# Interface substitutions in a nanobody against a Moraxella DUF6984 domain-containing protein

## The target surface and the starting binder

The binder covers a face of the target where an aromatic patch lies beside a cluster of acidic residues, with flexible loops around the edge. The target is a DUF6984 domain-containing protein from Moraxella, and the sequence shown may be one domain of it. The binder is a nanobody (VHH) of 113 residues. Both chains are numbered sequentially.

Target sequence: MKQSLSPPRLLSECELRLIKYLLGMCQLPFKLDLSISQTFVVELLDDGGMGSMQFLRECRHKRLYGKPLIEVTTFDTDGRKVFLELSVDEDGYLYELDSFTTDFKALKAPLGTTFIFEDIFIYE

Starting binder sequence: DVQLVESGGGLVQPGGSLRLSCAASESIESYNRMAWYRQGPGEQRELVAVILTGGITFYADSVKGRFTISRDNAKNMVYLLMSNLRPEDTAVYYCNRGRMGPWGQGTQVTVSS

Co-folded model of the target and the binder:
Amino acid sequence: MKQSLSPPRLLSECELRLIKYLLGMCQLPFKLDLSISQTFVVELLDDGGMGSMQFLRECRHKRLYGKPLIEVTTFDTDGRKVFLELSVDEDGYLYELDSFTTDFKALKAPLGTTFIFEDIFIYE
Amino acid sequence: DVQLVESGGGLVQPGGSLRLSCAASESIESYNRMAWYRQGPGEQRELVAVILTGGITFYADSVKGRFTISRDNAKNMVYLLMSNLRPEDTAVYYCNRGRMGPWGQGTQVTVSS
Repeated sequence: MKQSLSPPRLLSECELRLIKYLLGMCQLPFKLDLSISQTFVVELLDDGGMGSMQFLRECRHKRLYGKPLIEVTTFDTDGRKVFLELSVDEDGYLYELDSFTTDFKALKAPLGTTFIFEDIFIYE
Repeated sequence: DVQLVESGGGLVQPGGSLRLSCAASESIESYNRMAWYRQGPGEQRELVAVILTGGITFYADSVKGRFTISRDNAKNMVYLLMSNLRPEDTAVYYCNRGRMGPWGQGTQVTVSS
């Protein structure tokens, strides 16, 4: 079955701030081909608008899974909790930001709009 | 890479129960999130239930109180116990950690009188 993905895009200002914040806290090494502000992402369209995205990288092999770097709980503008996990691929390059809201319904605002975090867990 | 194989689906009458199983090809202990998704006829795949490593669970409103997700890290298994099934629960059910990468074949659940 083929997964539905958005066209590639750059991070929004809120998303960029969020990703930089998460990366600044990471303990495990990670890699980027370009600066995060120049890195393209695709949205996972079949997640119901909950903000999940994959970081694109030119790669000759398929990137099939991620190794987690950091988990946080953040909030949407309506007060719902949003659970985030940032991961790297097999080669150590950024892979995916997994996101879900507590009721599995779409975000009201872009990730990072509230910029409030709790339950931060950094992988060793 | 991890491969996930779903099983336990079938034909059941309204009000019935089924337990779906998801067998992982390697340890799921390192995966914080494991989830069940479903795709009904002509619909997009939707998130049904999530379980985190600490045992915290979340459910779609349409299944809350009727479905229970669980995981057994020692057996590399994730389960979905479905009770009081309704015709609208008819779908192919998939387990996955994230939305990217290969999806399995899924397991068909059909609820019909």

On the target, Phe83, Phe100 and Phe104 form the aromatic patch, while Glu71, Glu85, Asp98 and Asp47 supply negative charge. In the starting binder, CDR1 places Asn32 at Glu71, with a hydrogen bond, and Arg33 at Asp98, with a salt bridge. CDR2 lays Val50, Leu52 and Phe58 over the aromatic patch. In CDR3, Arg97 pairs with Glu85, Arg99 lies by Leu44 and Asp47, and Met100 reaches several residues, including Tyr95 and Glu96.

Both the structures and the verdicts on whether a substitution strengthens, weakens or preserves binding are computed, not measured. Each mutant is compared with the baseline, the best design so far.

## N32L/F58N

This mutant replaces Asn32 in CDR1 with leucine and Phe58 in CDR2 with asparagine. Its predicted affinity class is compromised, and the baseline stays as it was. Leu32 still rests on target Glu71 but loses the hydrogen bond. Phe58 spans target Phe83, Phe100, Thr102 and Phe104, whereas Asn58 keeps only Thr102. A small polar side chain probably suits this aromatic patch poorly, though the two substitutions are not separated.

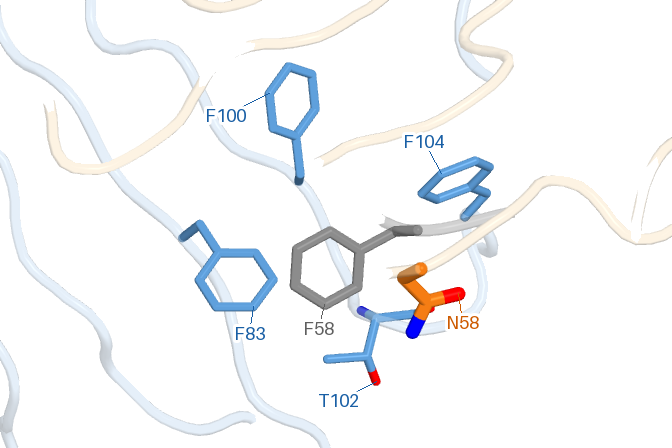
F58N, with the old side chain in gray, the new one in orange, and target residues Phe83, Phe100, Thr102 and Phe104 in blue. In every panel, a dashed line is a polar contact in that particular model; only those that persist from model to model count as bonds in the text.

## R33S/L52V/R99Y

Here Arg33 becomes serine, Leu52 in CDR2 becomes valine and Arg99 in CDR3 becomes tyrosine. On the target, a severe impairment is predicted, and the baseline is kept. The model offers no trustworthy placement for the mutant, so no new contacts can be read. At stake are the Arg33 salt bridge with target Asp98, the Leu52 contact with Phe83, and the Arg99 contacts with Leu44 and Asp47. Removing two positive charges from an acidic surface is a plausible cause, but the trio cannot be untangled.

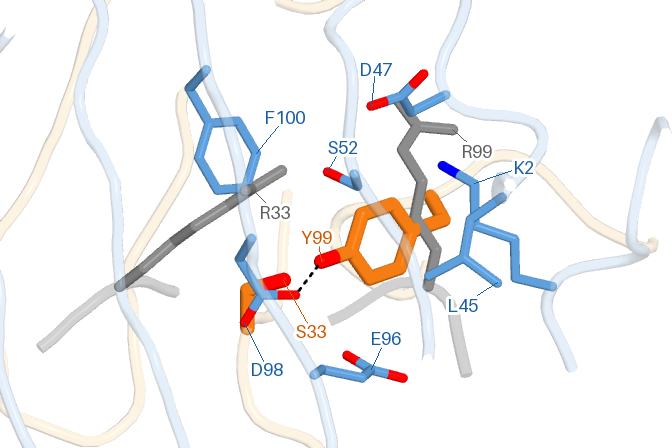
R33S and R99Y, with target residues Lys2, Leu45, Asp47, Ser52, Glu96, Asp98 and Phe100.

## N32K/R99H

Asn32 becomes lysine and Arg99 becomes histidine. This variant is predicted to be about equal to the baseline in binding, so neither substitution is carried forward. Lys32 stays against target Glu71 without the hydrogen bond. His99 retains the contacts of Arg99, including the hydrogen bond from its backbone to Gln3, and its side chain adds hydrogen bonds to Ser52, Asp98 and the backbone of Ser99. Elsewhere, Met100 loses Gln3 and Pro102 loses Leu64. The gains and losses may roughly cancel.

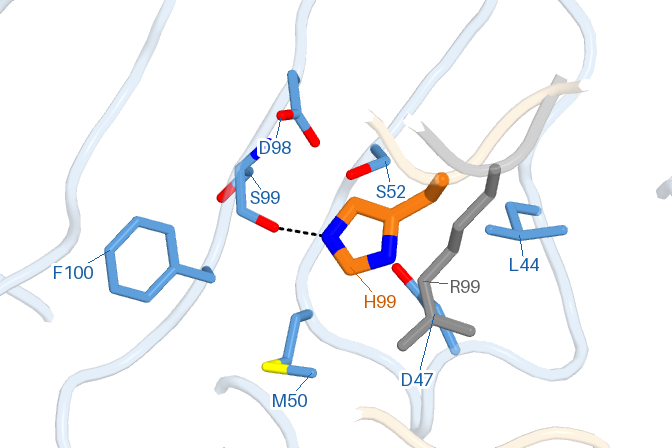
R99H, with target residues Leu44, Asp47, Met50, Ser52, Asp98, Ser99 and Phe100.

## R99K/M100L

Two neighbors in CDR3 change: Arg99 to lysine and Met100 to leucine. Bearing these substitutions, the binder is predicted to bind the target more strongly, and the mutant becomes the new baseline. Lys99 forms salt bridges with target Asp47 and Asp98 and hydrogen bonds to Ser52 and the backbone of Ser99, while the backbone hydrogen bond to Gln3 disappears. Leu100 touches fewer residues than Met100 did, keeping Tyr95 and Glu96. The new charge pairing at Lys99 is the likeliest source of the gain, although the pair was tested together.

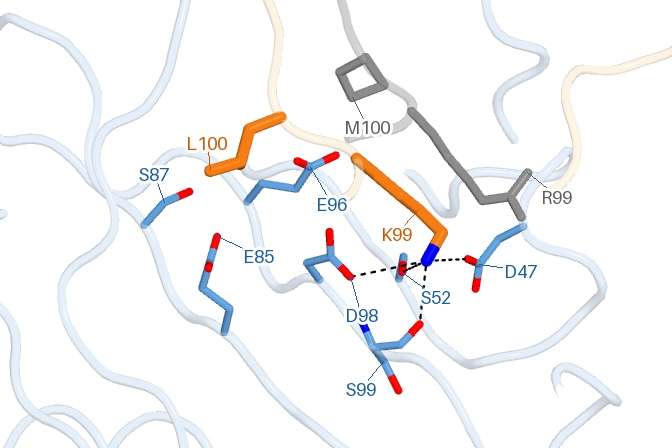
R99K and M100L, with target residues Asp47, Ser52, Glu85, Ser87, Glu96, Asp98 and Ser99.

## R33S/L100V

Arg33 again becomes serine, this time with Leu100 shortened to valine. The predicted call is a large reduction in binding, and the baseline stands. No dependable pose emerges. In the baseline, Arg33 pairs with target Asp98 and lies against Phe100, while Leu100 sits on Tyr95 and Glu96. Serine has no charge to offer Asp98, which may account for much of the loss, but the part played by valine remains open.

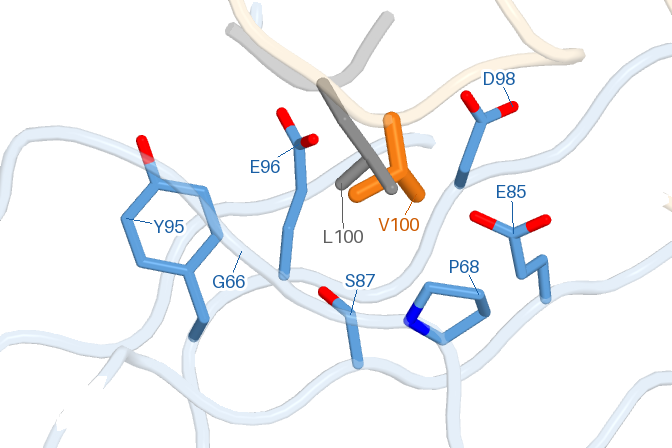
L100V laid onto the earlier design's pose, with target residues Gly66, Pro68, Glu85, Ser87, Tyr95, Glu96 and Asp98.

## V50F/L100N

Val50 in CDR2 becomes phenylalanine and Leu100 becomes asparagine. The predicted affinity class is heavily compromised, and the baseline does not move. The mutant has no reliable modelled arrangement. Val50 normally fits against target Phe100 and Phe104, and Leu100 against Tyr95 and Glu96. A bulkier residue at 50 and a polar one at 100 could each disturb these contacts, and the result does not say which matters more.

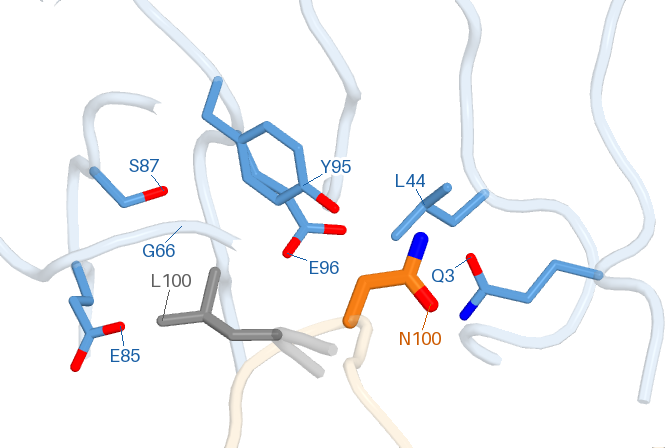
L100N laid onto the earlier design's pose, with target residues Gln3, Leu44, Gly66, Glu85, Ser87, Tyr95 and Glu96.

## F58M/G98Y/P102I

Phe58 becomes methionine, and in CDR3 Gly98 becomes tyrosine and Pro102 becomes isoleucine. On the target, a marked impairment is predicted, so all three are dropped. Met58 still covers the three phenylalanines but loses Thr102. Tyr98 gains a hydrogen bond to target Asp47 and contact with Phe100, where Gly98 only grazed Asp98. Ile102 loses the contact Pro102 made with Tyr65. The whole pose shifts, and Leu100 leaves Tyr95 and Glu96. The bulk added at 98 may drive that shift, though this is not isolated.

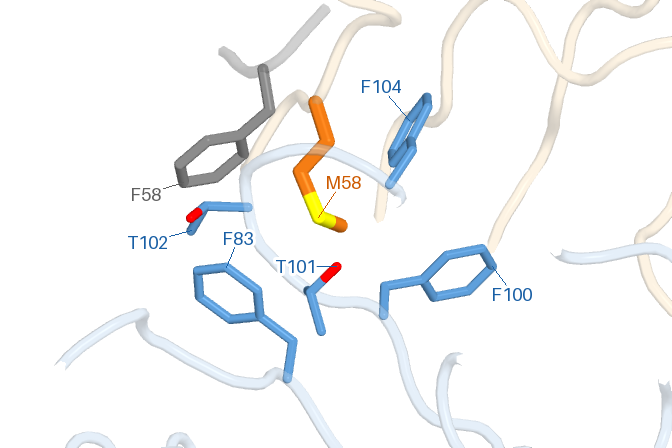
F58M, with target residues Phe83, Phe100, Thr101, Thr102 and Phe104.

## Y31W/K99F

Tyr31 in CDR1 becomes tryptophan and Lys99 becomes phenylalanine. This variant is predicted to be a far weaker binder than the baseline, which is retained. Trp31, like Tyr31, makes only marginal contact with target Tyr123. Phe99 still rests on Leu44 and Asp47 and now reaches Asp46, but every salt bridge and hydrogen bond made by Lys99 is gone. An uncharged aromatic ring cannot replace lysine's pairing with Asp47 and Asp98, which is the probable reason for the drop.

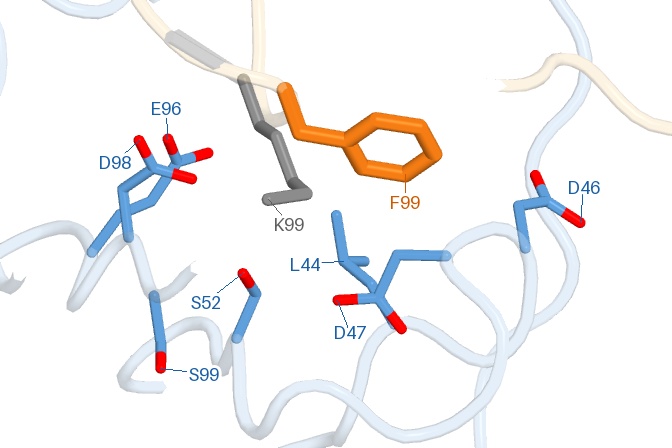
K99F, with target residues Leu44, Asp46, Asp47, Ser52, Glu96, Asp98 and Ser99.

## R33Y/G101F

Arg33 becomes tyrosine and Gly101 in CDR3 becomes phenylalanine. With these substitutions, the binder is predicted to bind the target much less strongly, and the baseline is unchanged. Neither new side chain can be placed with confidence. Arg33 had paired with target Asp98 and lain over Phe100, while Gly101 had only slight contact with Leu64. Tyrosine could in principle meet Phe100 but cannot supply the positive charge, a likely handicap beside Asp98. The effect of the added bulk at 101 is unresolved.

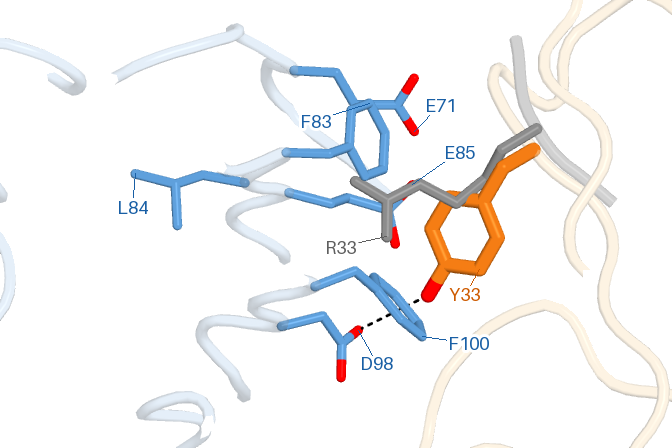
R33Y, with target residues Glu71, Phe83, Leu84, Glu85, Asp98 and Phe100.

## Y31W/T53S/G98S

Tyr31 becomes tryptophan, Thr53 in CDR2 becomes serine and Gly98 becomes serine. The predicted call is enhanced binding, and all three substitutions enter the baseline. Trp31 now lies against target Tyr65. Residue 53 has no lasting contact with the target before or after. Ser98 forms a hydrogen bond to Glu96, where glycine had no side chain to offer. That small polar addition may help, as may the tryptophan contact, but the trio leaves the credit shared.

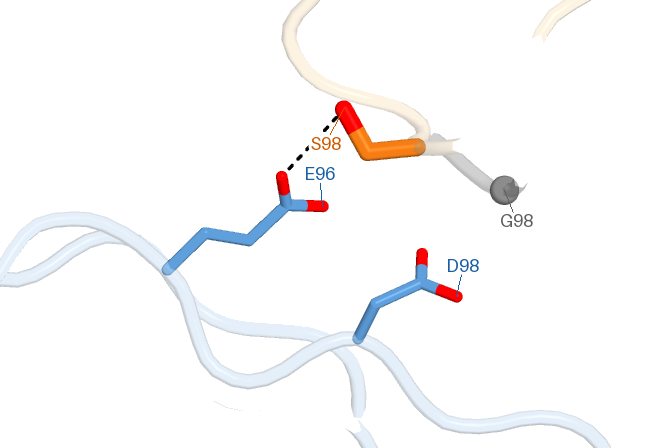
G98S, with target residues Glu96 and Asp98.

## S30R/L100F

Ser30 in CDR1 becomes arginine and Leu100 becomes phenylalanine. The predicted affinity class is compromised, and the baseline holds. Arg30 stays at the fringe near target Tyr123, as Ser30 did. In the current baseline, Leu100 contacts Leu44, Gln54, Tyr95 and Glu96. Phe100 gives up Tyr95 but adds Leu5, Ser52 and Met53. More contacts thus accompany a weaker prediction, and they do not explain it; the larger ring may simply fit less well.

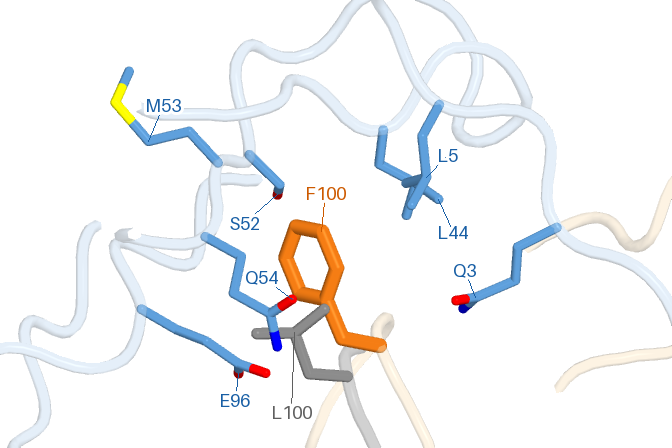
L100F, with target residues Gln3, Leu5, Leu44, Ser52, Met53, Gln54 and Glu96.

## R33A/L100Y

Arg33 becomes alanine and Leu100 becomes tyrosine. On the target, a strong impairment is predicted, and neither substitution is kept. The modelled complex is too uncertain to interpret. In the baseline, Arg33 holds its salt bridge with target Asp98, touches Phe100 and has a side-chain hydrogen bond to the backbone of Phe83. Alanine can make neither the salt bridge nor that hydrogen bond, which probably contributes, while the larger, more polar residue at 100 is a second suspect.

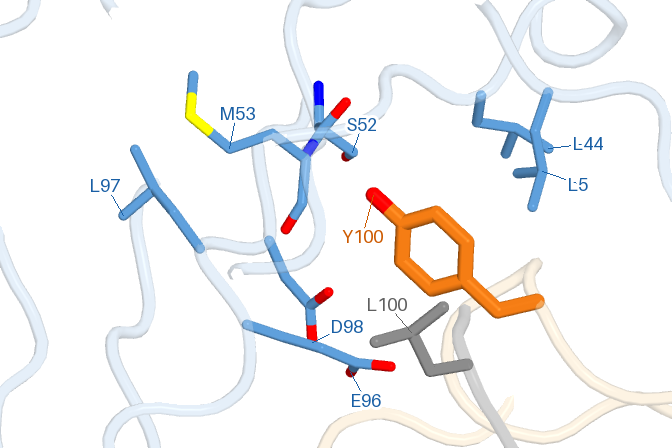
L100Y, with target residues Leu5, Leu44, Ser52, Met53, Glu96, Leu97 and Asp98.

## F58S/Y59P/L100Y

Phe58 becomes serine, its CDR2 neighbor Tyr59 becomes proline, and Leu100 becomes tyrosine. This variant is predicted to be a far weaker binder than the baseline, which remains in place. Once more, no credible pose is found. Phe58 had covered target Phe83, Phe100, Thr102 and Phe104, while Tyr59 merely brushed Phe104. Serine is too small and polar to replace that aromatic cover, a reasonable partial explanation, but three simultaneous changes prevent a firm assignment.

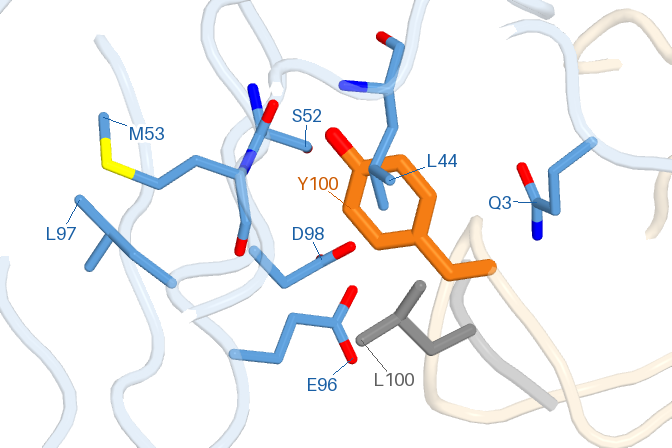
L100Y laid onto the earlier design's pose, with target residues Gln3, Leu44, Ser52, Met53, Glu96, Leu97 and Asp98.

## F58Y/L100R

Phe58 becomes tyrosine and Leu100 becomes arginine. Bearing both, the binder is predicted to bind the target less strongly, and the baseline is retained. Tyr58 keeps target Phe83, Thr102 and Phe104 but loses Phe100. Arg100 keeps Tyr95 and Glu96 but loses Leu44 and Gln54, and no salt bridge to Glu96 appears. The lost contacts at both positions fit the weaker prediction, without showing which counts more.

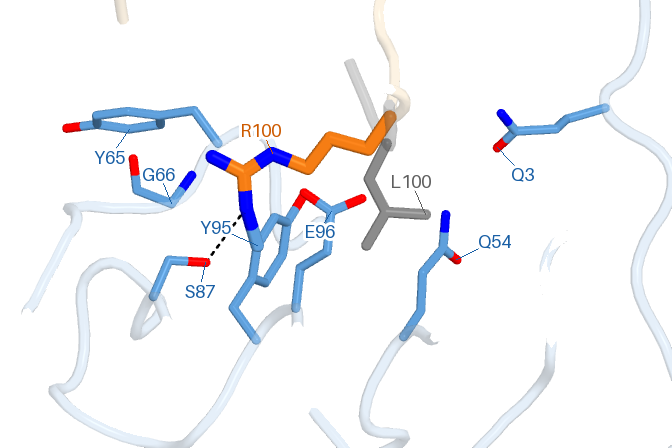
L100R, with target residues Gln3, Gln54, Tyr65, Gly66, Ser87, Tyr95 and Glu96.

## L52R/Y59N

In CDR2, Leu52 becomes arginine and Tyr59 becomes asparagine. The predicted call is reduced binding, and the baseline stays. Arg52 gains a salt bridge with target Glu71 and touches Phe100 as well as Phe83, the sole contact of Leu52. Asn59 remains peripheral to Phe104. The contacts look richer yet the prediction is worse, so they do not account for it. One possibility is that placing a charge beside the aromatic patch carries a cost.

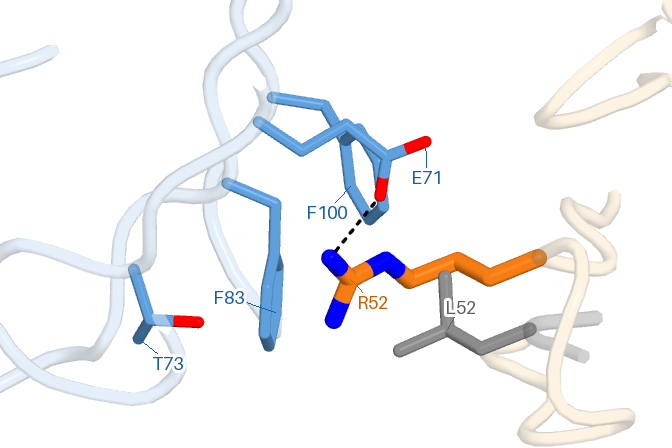
L52R, with target residues Glu71, Thr73, Phe83 and Phe100.

## Y59M/R97Q

Tyr59 becomes methionine and Arg97 in CDR3 becomes glutamine. The predicted affinity class is essentially unaltered, and the baseline is not replaced. Met59 keeps only a glancing contact with target Phe104. Arg97 has a salt bridge with Glu85 and touches Tyr65 and Pro68; Gln97 keeps just a hydrogen bond to Glu85. Meanwhile, Leu100 exchanges Leu44 for Leu45 and gains a backbone hydrogen bond to Glu96. That gain, with the polar link to Glu85 preserved, may offset the lost charge pairing.

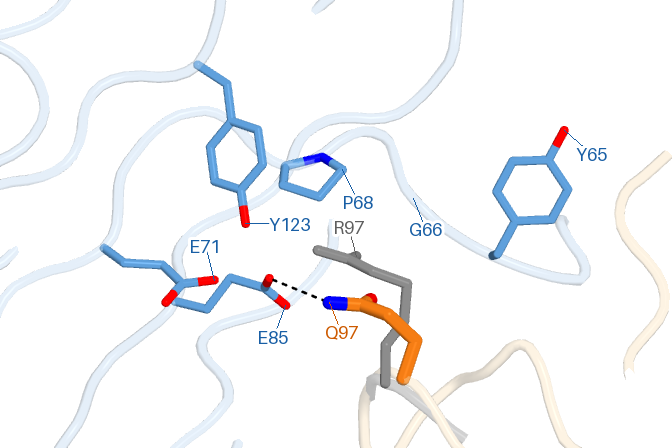
R97Q, with target residues Tyr65, Gly66, Pro68, Glu71, Glu85 and Tyr123.

## R33K/I56T

Arg33 becomes lysine and Ile56 in CDR2 becomes threonine. On the target, an improvement is predicted, and both substitutions join the baseline. Lys33 keeps the salt bridge with target Asp98 and the contact with Phe100, but not the hydrogen bond to the Phe83 backbone. Residue 56 has no steady contact in either form. Leu100 gains a backbone hydrogen bond to Glu96. Keeping the positive charge probably preserves the site, but the contacts only partly explain why the mutant should be better.

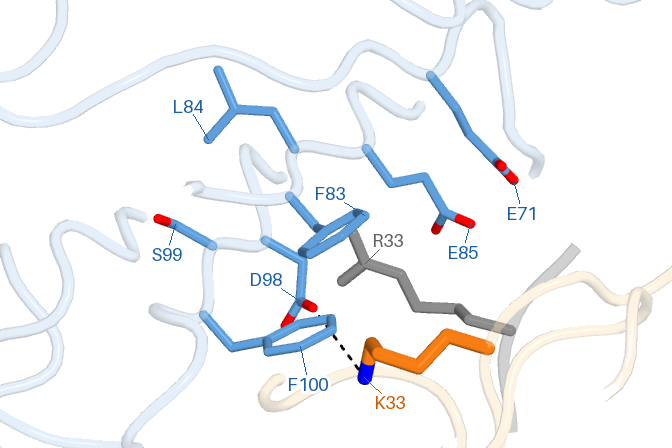
R33K, with target residues Glu71, Phe83, Leu84, Glu85, Asp98, Ser99 and Phe100.

## K33T/R97H/K99R

Lys33 becomes threonine, Arg97 becomes histidine and Lys99 becomes arginine. This variant is predicted to be a far weaker binder than the baseline, which is kept. The model cannot settle on a pose. The baseline has salt bridges from Lys33 to target Asp98, from Arg97 to Glu85, and from Lys99 to Asp47 and Asp98. Threonine removes the charge at 33, a likely contributor; the shares of the other two changes are unknown.

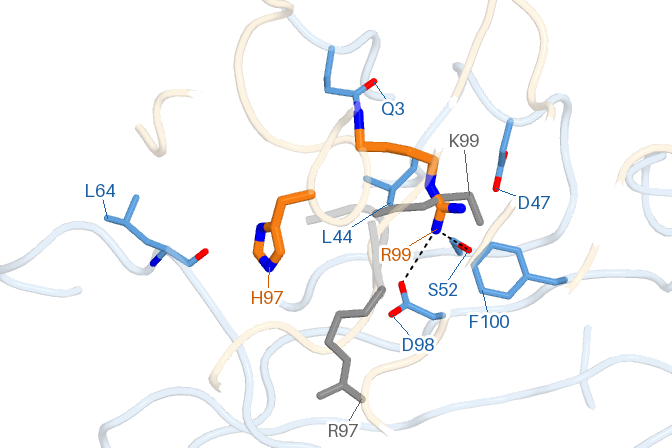
R97H and K99R, with target residues Gln3, Leu44, Asp47, Ser52, Leu64, Asp98 and Phe100.

## K33N/L52Y/R97K

Lys33 becomes asparagine, Leu52 becomes tyrosine and Arg97 becomes lysine. With these changes, the binder is predicted to bind the target much less strongly, and the baseline survives. Asn33 turns to a hydrogen bond with target Glu85, abandoning Asp98 and Phe100. Tyr52 still meets Phe83, and Lys97 keeps the salt bridge with Glu85 while touching Tyr65. Elsewhere, framework Arg45 loses its salt bridge with Asp46, and Lys99 loses its backbone hydrogen bond to Glu96. The missing charge at 33 is again a plausible cause, though not an isolated one.

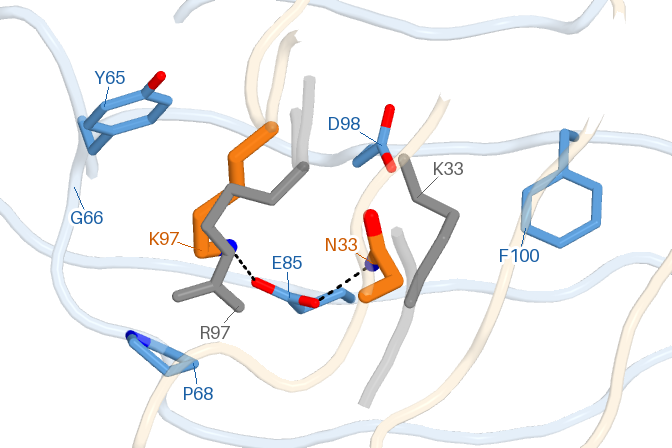
K33N and R97K, with target residues Tyr65, Gly66, Pro68, Glu85, Asp98 and Phe100.

## The best design

The best design is the R33K/I56T mutant, which also carries Y31W, T53S, G98S, R99K and M100L. It is predicted to bind far more strongly than the starting binder, and its modelled interface is confident.

Best binder sequence: DVQLVESGGGLVQPGGSLRLSCAASESIESWNKMAWYRQGPGEQRELVAVILSGGTTFYADSVKGRFTISRDNAKNMVYLLMSNLRPEDTAVYYCNRSKLGPWGQGTQVTVSS

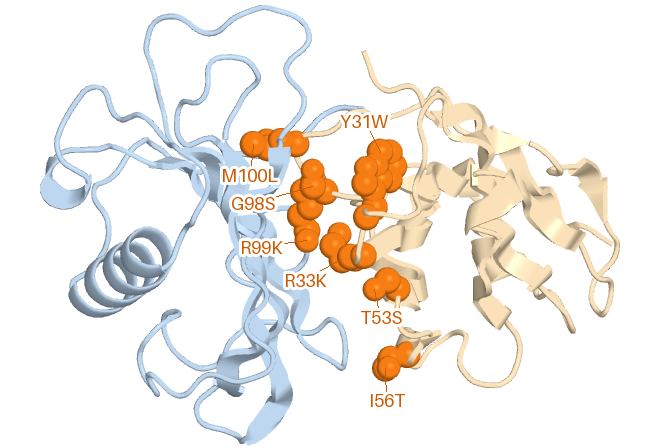
The whole complex, with the target in pale blue, the binder in pale orange, and the side chains that differ from the starting binder as orange spheres.

## What this target wants from a binder

The predictions favor a positive charge at position 33, facing target Asp98. Arginine and lysine both serve, while serine, tyrosine, alanine, threonine and asparagine all appear in mutants predicted to be far weaker, always alongside other changes. Position 99 favors a side chain that can bond with the acidic cluster. Lysine belongs to an improved pair, histidine to a neutral one, and tyrosine and phenylalanine to much weaker mutants. Since Y31W also occurs in an improved mutant, K99F is the likelier fault in that pairing.

Position 58 favors phenylalanine against Phe83, Phe100 and Phe104; asparagine, methionine, serine and tyrosine all occur in weaker mutants. Leucine at 52 likewise outlasts valine, arginine and tyrosine. Position 100 favors a medium-sized, flexible hydrophobic residue. Leucine serves best in the combinations tried, whereas valine, asparagine, tyrosine, phenylalanine and arginine all accompany losses. At 98, serine fits an improved mutant and tyrosine a much weaker one.

Some positions look more forgiving. Glutamine at 97 and lysine at 32 each appear in a neutral mutant, so neither the Arg97 salt bridge nor the Asn32 hydrogen bond seems indispensable. The predictions advise against removing charge at 33 or 99, putting small polar residues on the aromatic patch, and judging a design by its number of contacts alone. Because every mutant combines substitutions, these preferences remain inferences to be tested one position at a time.